# Shaping a nanobody to a response regulator surface

How can a binder grip a surface where small hydrocarbon side chains lie among polar and charged ones? Burying nonpolar surface pays only when the shapes match, and a polar group that loses its water needs a new partner. This is the problem posed by a site on a response regulator from Halomicroarcula, whose sequence here may represent one domain of the protein. The binder is a nanobody of 119 residues.

Target sequence: MGCVEVGTGSSDAGESHRVLVVDDNQALAAVVAESLEQIDSELRTSCTTEPADALRRLREGCVDCLVTDYEMPDLDGLALVDRDGTDTPFVVFTQRRDDGIARAVADRGGAYLRKGASREQYRRLATLVRDQLGR

Starting nanobody: QVQLVESGGGLVQPGGSLRLSCAASGSDIFFFNMGWYRQAPGEQRESVASMAPGFKASYADSVKGRFTISRDNAKNTVALQMNSLKPEDTAVYYCHAADLGTDDGPEYWGQGTQVTVSS

Predicted starting complex, target first:
Amino acid sequence: MGCVEVGTGSSDAGESHRVLVVDDNQALAAVVAESLEQIDSELRTSCTTEPADALRRLREGCVDCLVTDYEMPDLDGLALVDRDGTDTPFVVFTQRRDDGIARAVADRGGAYLRKGASREQYRRLATLVRDQLGR
Amino acid sequence: QVQLVESGGGLVQPGGSLRLSCAASGSDIFFFNMGWYRQAPGEQRESVASMAPGFKASYADSVKGRFTISRDNAKNTVALQMNSLKPEDTAVYYCHAADLGTDDGPEYWGQGTQVTVSS
Repeated sequence: MGCVEVGTGSSDAGESHRVLVVDDNQALAAVVAESLEQIDSELRTSCTTEPADALRRLREGCVDCLVTDYEMPDLDGLALVDRDGTDTPFVVFTQRRDDGIARAVADRGGAYLRKGASREQYRRLATLVRDQLGR
Repeated sequence: QVQLVESGGGLVQPGGSLRLSCAASGSDIFFFNMGWYRQAPGEQRESVASMAPGFKASYADSVKGRFTISRDNAKNTVALQMNSLKPEDTAVYYCHAADLGTDDGPEYWGQGTQVTVSS
């Protein structure tokens, strides 16, 4: 099963970066995905509210960077990263301010950012995504 | 930092209509769950309608089919169309914005606009 069949990008540039946004809040997942594309034209985003769906897409090799919430039913964001097995670059984007979570994210090579309802916060998120993509 | 200003309240006869408007400033409503609440004298403030960006609105049972919330992200406004008004709808109506990203994030309220339904 090829990544083209699950992607929604239509760019001819051939250098789009595929970003998957995972958050159990459907409206927020959509806002995050749309905001990243508006900020950075080289990002092509999709979103899901289900960690199981995220794992399938990650294992299919269709995702260049993961943006995931931490607090989700059934499987938290670090557990998702741990089960992925593909070493996909990632950013944890969460309401939690917790040194333990930030340390755990850093130990896994990811980036951590706290959620906020502003364009500035989404610009910070896009910067972290690009940083992760360059690793 | 987010400021909400309601307008459009007033006195109306039973069966009539009013359209409330809420102008937001200081941030883009695209990032918020927007809603309307109301409070009648001696009662607790209750949710009337709410709408996250890109999603269907939710309504209190008492207003379903009569009230419609709408968003205009380009104008940074939210509106409440109130049809078939009843005396029971008499209340102060408040615009409300809640952060989509956090459970304990800031909430913002307008100062309210009076709606009175009376013959």

Residues are numbered sequentially along each chain, without an antibody numbering scheme. Nothing here was measured in a laboratory: every structure is modelled, and every effect is judged from the predicted interface.

The site combines helical residues, including Gln26 to Leu28, Ala30, Val31, Glu34, Arg119 and Tyr122, with loop residues Asn25, Gln95 and Lys115 to Ser118. In the starting model, the nanobody's CDR1 loop supplies Phe30, Phe31 and Phe32, along with a salt bridge from Asp28 to the target's Arg119. CDR2 lies against the target's Gln26, Ala27 and Val31, and CDR3 reaches its Asn25 and Gln95. Each step changes one nanobody residue in the best design so far and is compared with that design.

## CDR2 and the helix face

Step 1 introduces G54F in CDR2, a change computed to be favorable. Gly54 has no side chain and makes no steady contact with the target, whereas Phe54 rests against the target's Ala30, Val31 and Glu34. Alanine and valine offer a low, nonpolar surface, and glutamate has a hydrocarbon stem below its charge, so the ring probably covers surface that was going unused. G54F is carried forward.

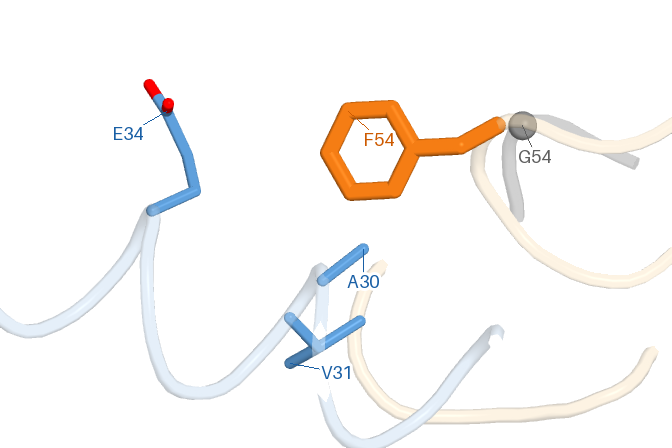
G54F beside the target's Ala30, Val31 and Glu34, with the old side chain in gray, the new one in orange and target residues in blue. These views use one predicted model apiece and draw its polar contacts as dashes; the text follows the consensus of the predictions, so the two can differ.

In step 2, the neighboring change F55M is computed to be strongly favorable. Phe55 and Met55 both lie against the target's Gln26 and Ala27, so the identity of the partners does not explain the gain. Methionine is nonpolar but flexible, and may follow this surface more closely than a rigid ring can. The best design so far now carries G54F/F55M.

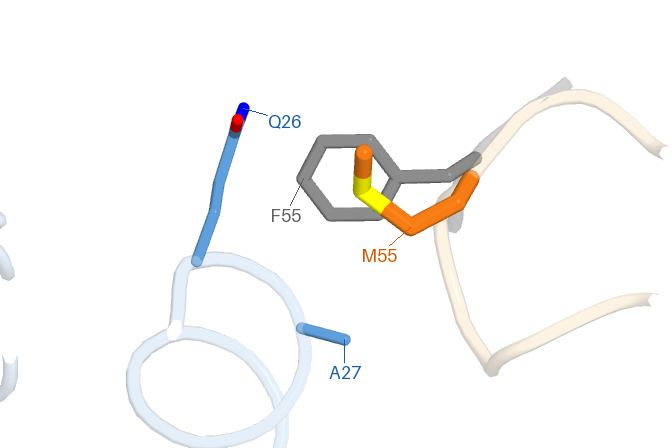
F55M shown with the target's Gln26 and Ala27.

Step 3 makes F54V, and the computed effect is strongly unfavorable. Where Phe54 lies against the target's Ala30, Val31 and Glu34, valine only grazes Ala27, Ala30 and Glu34. The nanobody's Leu100 picks up a contact with Ala27, but this does not make up the loss. Valine seems too short to cover the patch, and Phe54 stays.

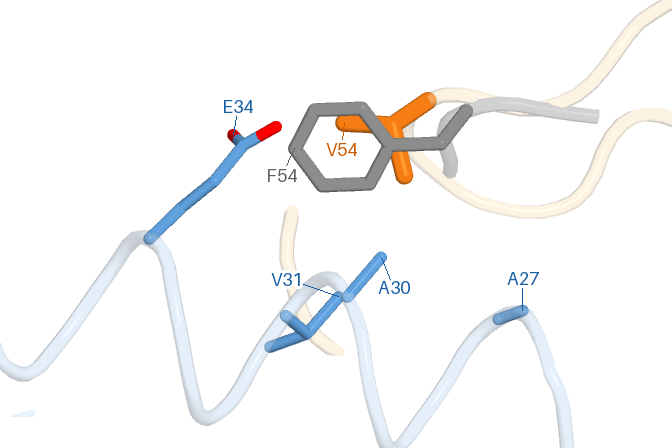
F54V with target residues Ala27, Ala30, Val31 and Glu34.

## CDR3 beside Gln95

T102S, the CDR3 change in step 4, is computed to be roughly neutral. Thr102 leans against the target's Gln95; serine keeps that contact and adds a hydrogen bond to the same residue. A new hydrogen bond need not bring a net gain, since both partners could otherwise bond to water. Thr102 is retained.

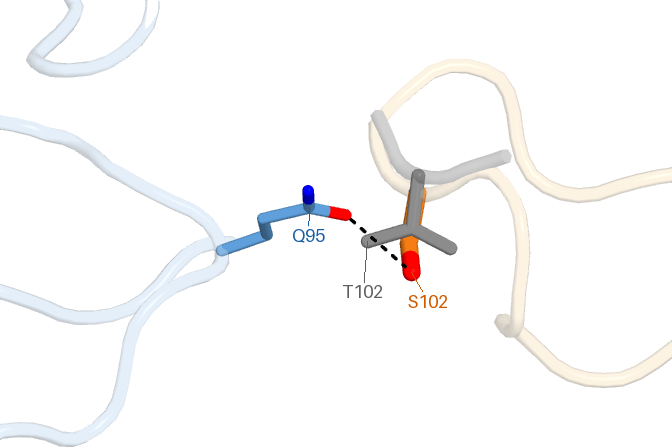
T102S next to the target's Gln95.

## CDR1 and CDR2 around Val31

Step 5 tries F31L in CDR1, which is computed to be strongly unfavorable. The nanobody's Phe31 touches the target's Val31, Ala117, Ser118, Arg119 and Tyr122, linking stretches that are far apart in sequence. With leucine, the model cannot place the nanobody confidently, so no new contacts can be described. Leucine preserves nonpolar character, which suggests that the size or flat shape of the ring also matters. The change is dropped.

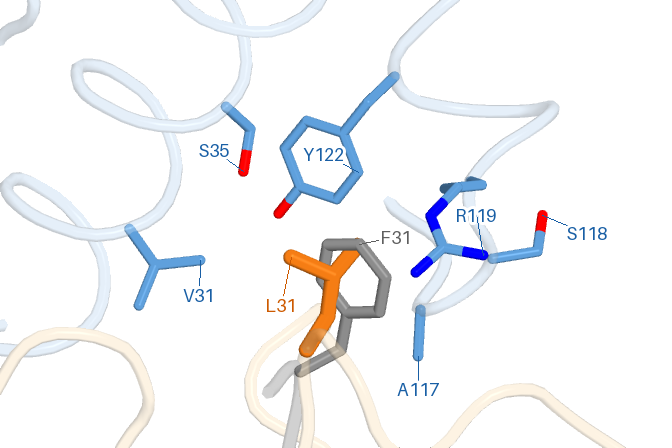
F31L among the target's Val31, Ser35, Ala117, Ser118, Arg119 and Tyr122.

For F31S, in step 6, the computed result is also highly unfavorable, and again no reliable binding geometry emerges. Serine is small and polar, and would be expected to leave empty most of the space that the ring occupies between the target's Val31 and Tyr122. Phe31 remains.

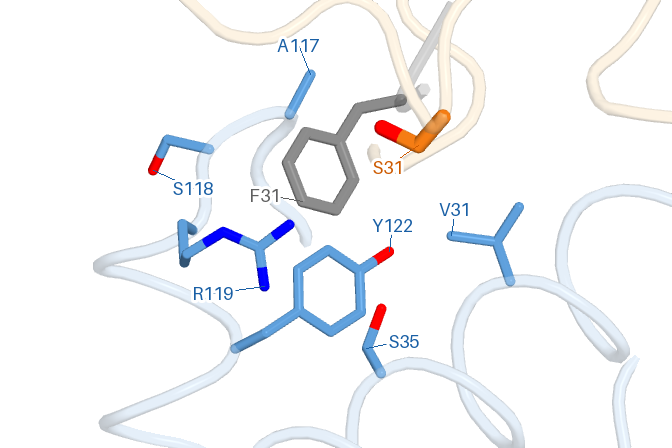
F31S laid onto the earlier design's pose, with the target's Val31, Ser35, Ala117 to Arg119 and Tyr122.

Step 7 places P53F in CDR2, a change computed to be very unfavorable. Pro53 sits against the target's Val31, while the phenylalanine variant has no dependable position on the target. Proline is compact and restricts the backbone, so the replacement may crowd the interface, disturb the loop that presents Phe54 and Met55, or both. Pro53 is kept.

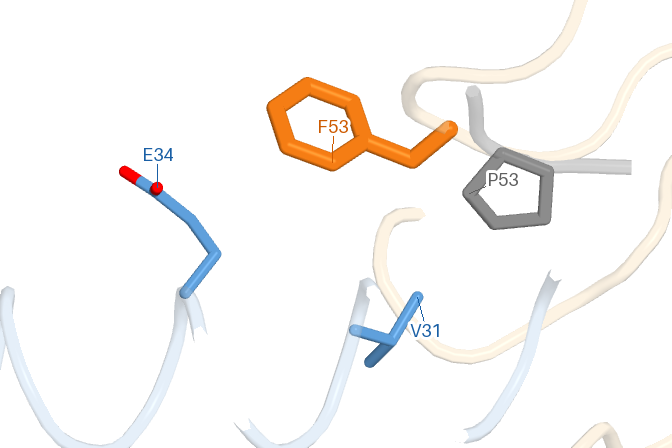
P53F near the target's Val31 and Glu34.

In step 8, F31D is computed to be strongly unfavorable. The contacts of Phe31 give way to an uncertain arrangement of the two proteins. An aspartate might in principle pair with the target's Arg119, but the nanobody's Asp28 already serves that role in the starting model. A short, charged side chain is probably a poor substitute for a ring among nonpolar neighbors, and the change is discarded.

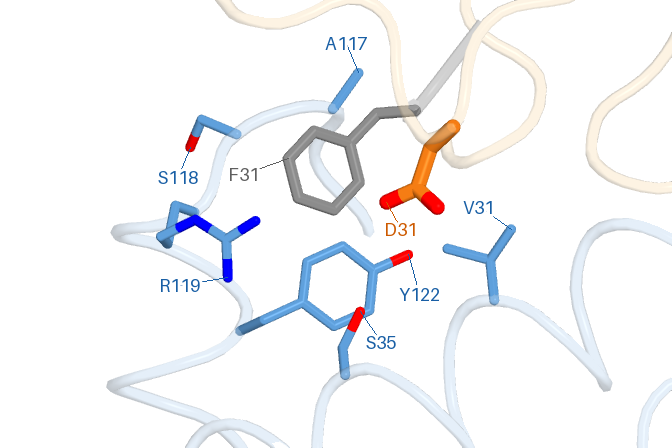
F31D laid onto the earlier design's pose, alongside the target's Val31, Ser35, Ala117 to Arg119 and Tyr122.

## CDR3 and CDR2 along the target's loops and helix

Step 9 makes G101I in CDR3, and the change is computed to be unfavorable. Gly101 only brushes the target's Leu28, Gln95 and Lys115. Isoleucine makes fuller contact with Gln95, Lys115 and Gly116, and the nanobody's Leu100 gains Ala27. Added contact is therefore no guarantee of improvement. A bulky hydrocarbon may be ill suited to these polar side chains and loop backbone, and the best design so far keeps Gly101.

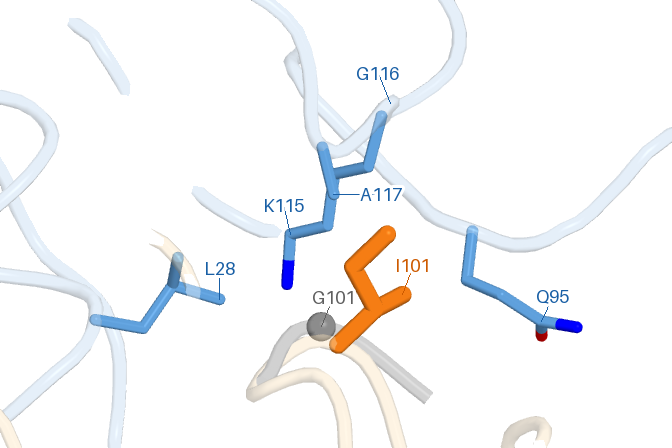
G101I with the target's Leu28, Gln95, Lys115, Gly116 and Ala117.

M55G follows in step 10, with a computed effect that is strongly unfavorable. Removing the side chain ends steady contact with the target's Gln26 and Ala27, and the nanobody's Leu100 also loses its contact with the target's Leu28. Together with step 2, this suggests that position 55 needs a side chain that both reaches the helix and adapts to it. Met55 stays.

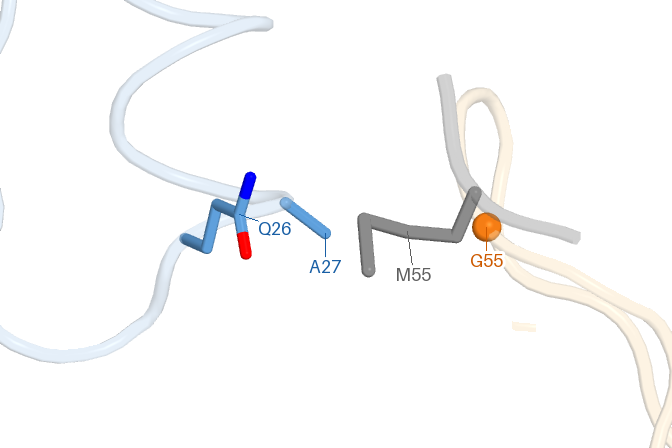
M55G beside the target's Gln26 and Ala27.

The change in step 11, L100V in CDR3, is computed to be unfavorable. Both residues form a backbone hydrogen bond to the target's Asn25, but leucine touches Leu28 whereas valine touches Ala27. The nanobody's Asp99 also gains a contact with the target's Ala117. The shorter valine may bury less nonpolar surface or shift the loop, and Leu100 is retained.

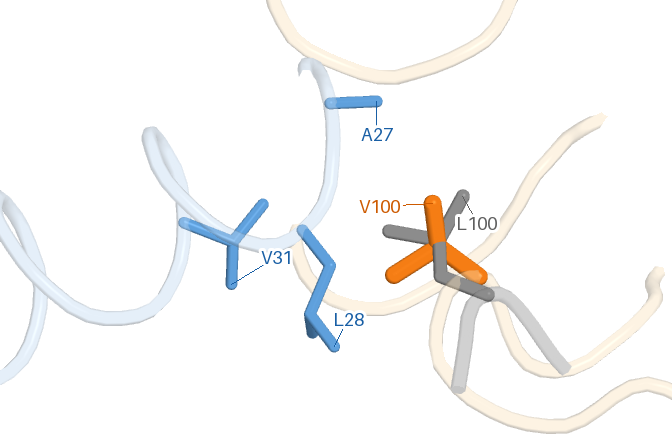
L100V with target residues Ala27, Leu28 and Val31.

## Position 54 over Ala30 and Val31

Step 12 introduces F54N, computed to be highly unfavorable. In place of the ring's contacts with the target's Ala30, Val31 and Glu34, the model offers no trustworthy docking arrangement. Asparagine's amide needs hydrogen bonding partners, which alanine and valine side chains cannot supply, and it covers less area than a ring. The change is not kept.

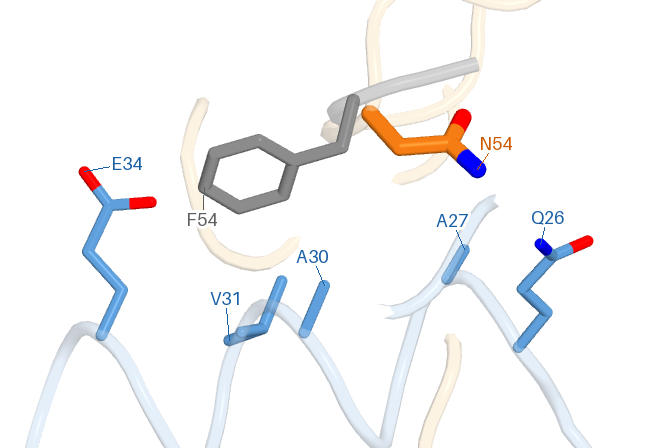
F54N shown with the target's Gln26, Ala27, Ala30, Val31 and Glu34.

With F54I in step 13, the computed outcome is again strongly unfavorable. Isoleucine keeps contact with the target's Ala30 and Val31 but loses Glu34, while the nanobody's Leu100 gains Val31. Read alongside valine and asparagine, this implies that nonpolar character is insufficient and that the breadth of the ring matters. Phe54 remains in place.

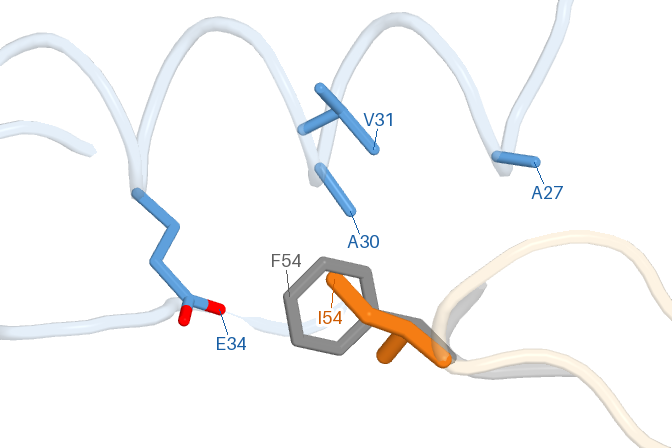
F54I against the target's Ala27, Ala30, Val31 and Glu34.

## CDR3 and CDR1 at the Lys115 to Ser118 loop

Step 14 tests G101M, which is computed to be strongly unfavorable. Methionine replaces glycine's glancing contacts with closer ones to the target's Lys115 and Gly116, and the nanobody's Leu100 again meets Ala27. Since a flexible chain does not solve the problem seen with isoleucine, bulk or nonpolar character is a likelier cause than branching. The change is set aside.

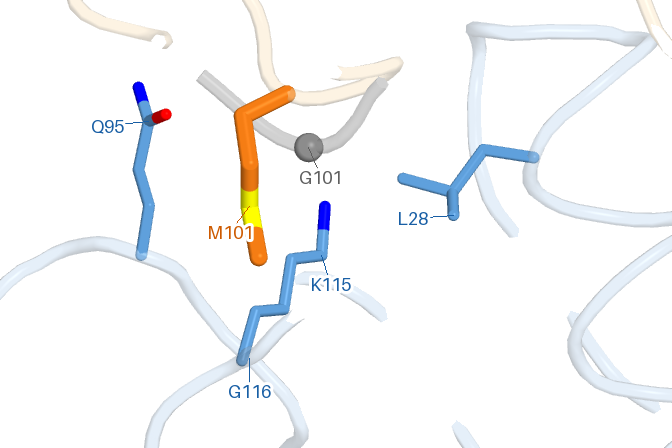
G101M near the target's Leu28, Gln95, Lys115 and Gly116.

In step 15, the computed effect of F31P is very unfavorable. Proline keeps contact with the target's Ala117 but loses Val31, Ser118, Arg119 and Tyr122; the nanobody's Leu100 gains Ala27. Like the other replacements here, proline seems unable to span the space that phenylalanine fills, and it may also constrain CDR1. Phe31 is kept.

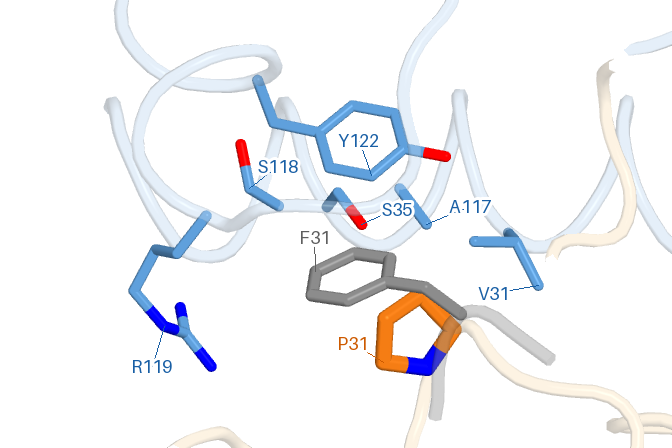
F31P among the target's Val31, Ser35, Ala117, Ser118, Arg119 and Tyr122.

Step 16 makes G101S, and this change is computed to be favorable. Where glycine only skims the target, serine settles against Lys115 and Gly116. The nanobody's Leu100 gains Ala27 but loses its backbone hydrogen bond to Asn25, while Thr102 trades its packing against Gln95 for a hydrogen bond. Isoleucine and methionine also reach Lys115 and Gly116, so those contacts alone cannot explain the gain. A small polar side chain plausibly fits here without crowding the loop. G101S is carried forward.

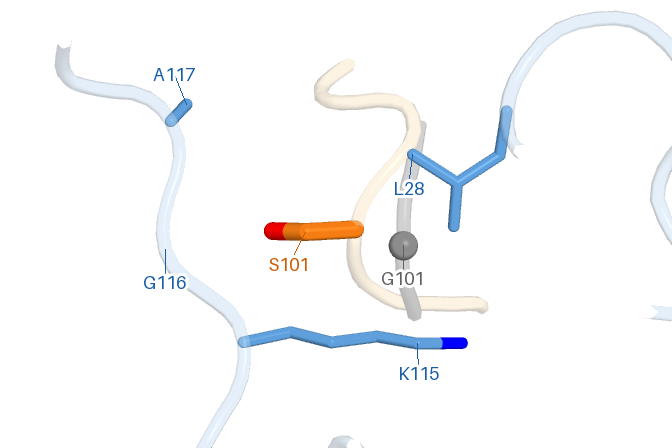
G101S with the target's Leu28, Lys115, Gly116 and Ala117.

## The assembled interface

The best design overall carries G54F/F55M/G101S. Its modelled interface is confident and is computed to be far more favorable than the starting one.

Final nanobody: QVQLVESGGGLVQPGGSLRLSCAASGSDIFFFNMGWYRQAPGEQRESVASMAPFMKASYADSVKGRFTISRDNAKNTVALQMNSLKPEDTAVYYCHAADLSTDDGPEYWGQGTQVTVSS

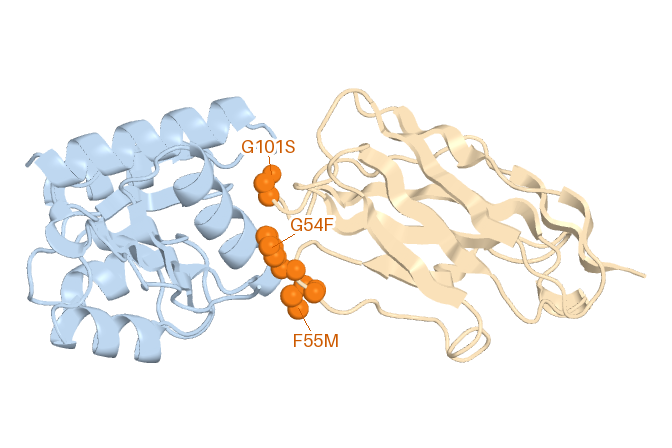
The whole final complex, with the target in pale blue, the nanobody in pale orange and the side chains that differ from the start as orange spheres.

The predictions favor an interface built on two of the nanobody's aromatic rings: Phe31, between the target's Val31 and its Ala117 to Tyr122 stretch, and Phe54, over its Ala30, Val31 and Glu34. Beside Phe54, they favor compact proline at position 53 and flexible methionine at 55, against the target's Gln26 and Ala27. In CDR3, they prefer leucine to valine at 100 and a small polar serine at 101, and accept either threonine or serine at 102.

The final model also has the nanobody's Asp28 paired with Arg119, Phe30 against Val31 and Glu34, Phe32 against Ala117, Ser27 hydrogen bonded to the Ala117 backbone, and Asp103 bonded through its own backbone to Gln95. These nanobody positions are never varied, so their importance is untested.

The predictions argue against smaller aliphatic or polar replacements for the rings at 31 and 54, against phenylalanine at 53, against removing the side chain at 55, and against bulky nonpolar residues at 101. They favor broad nonpolar cover around the target's Val31 and small polar side chains beside its Gln95 and Lys115.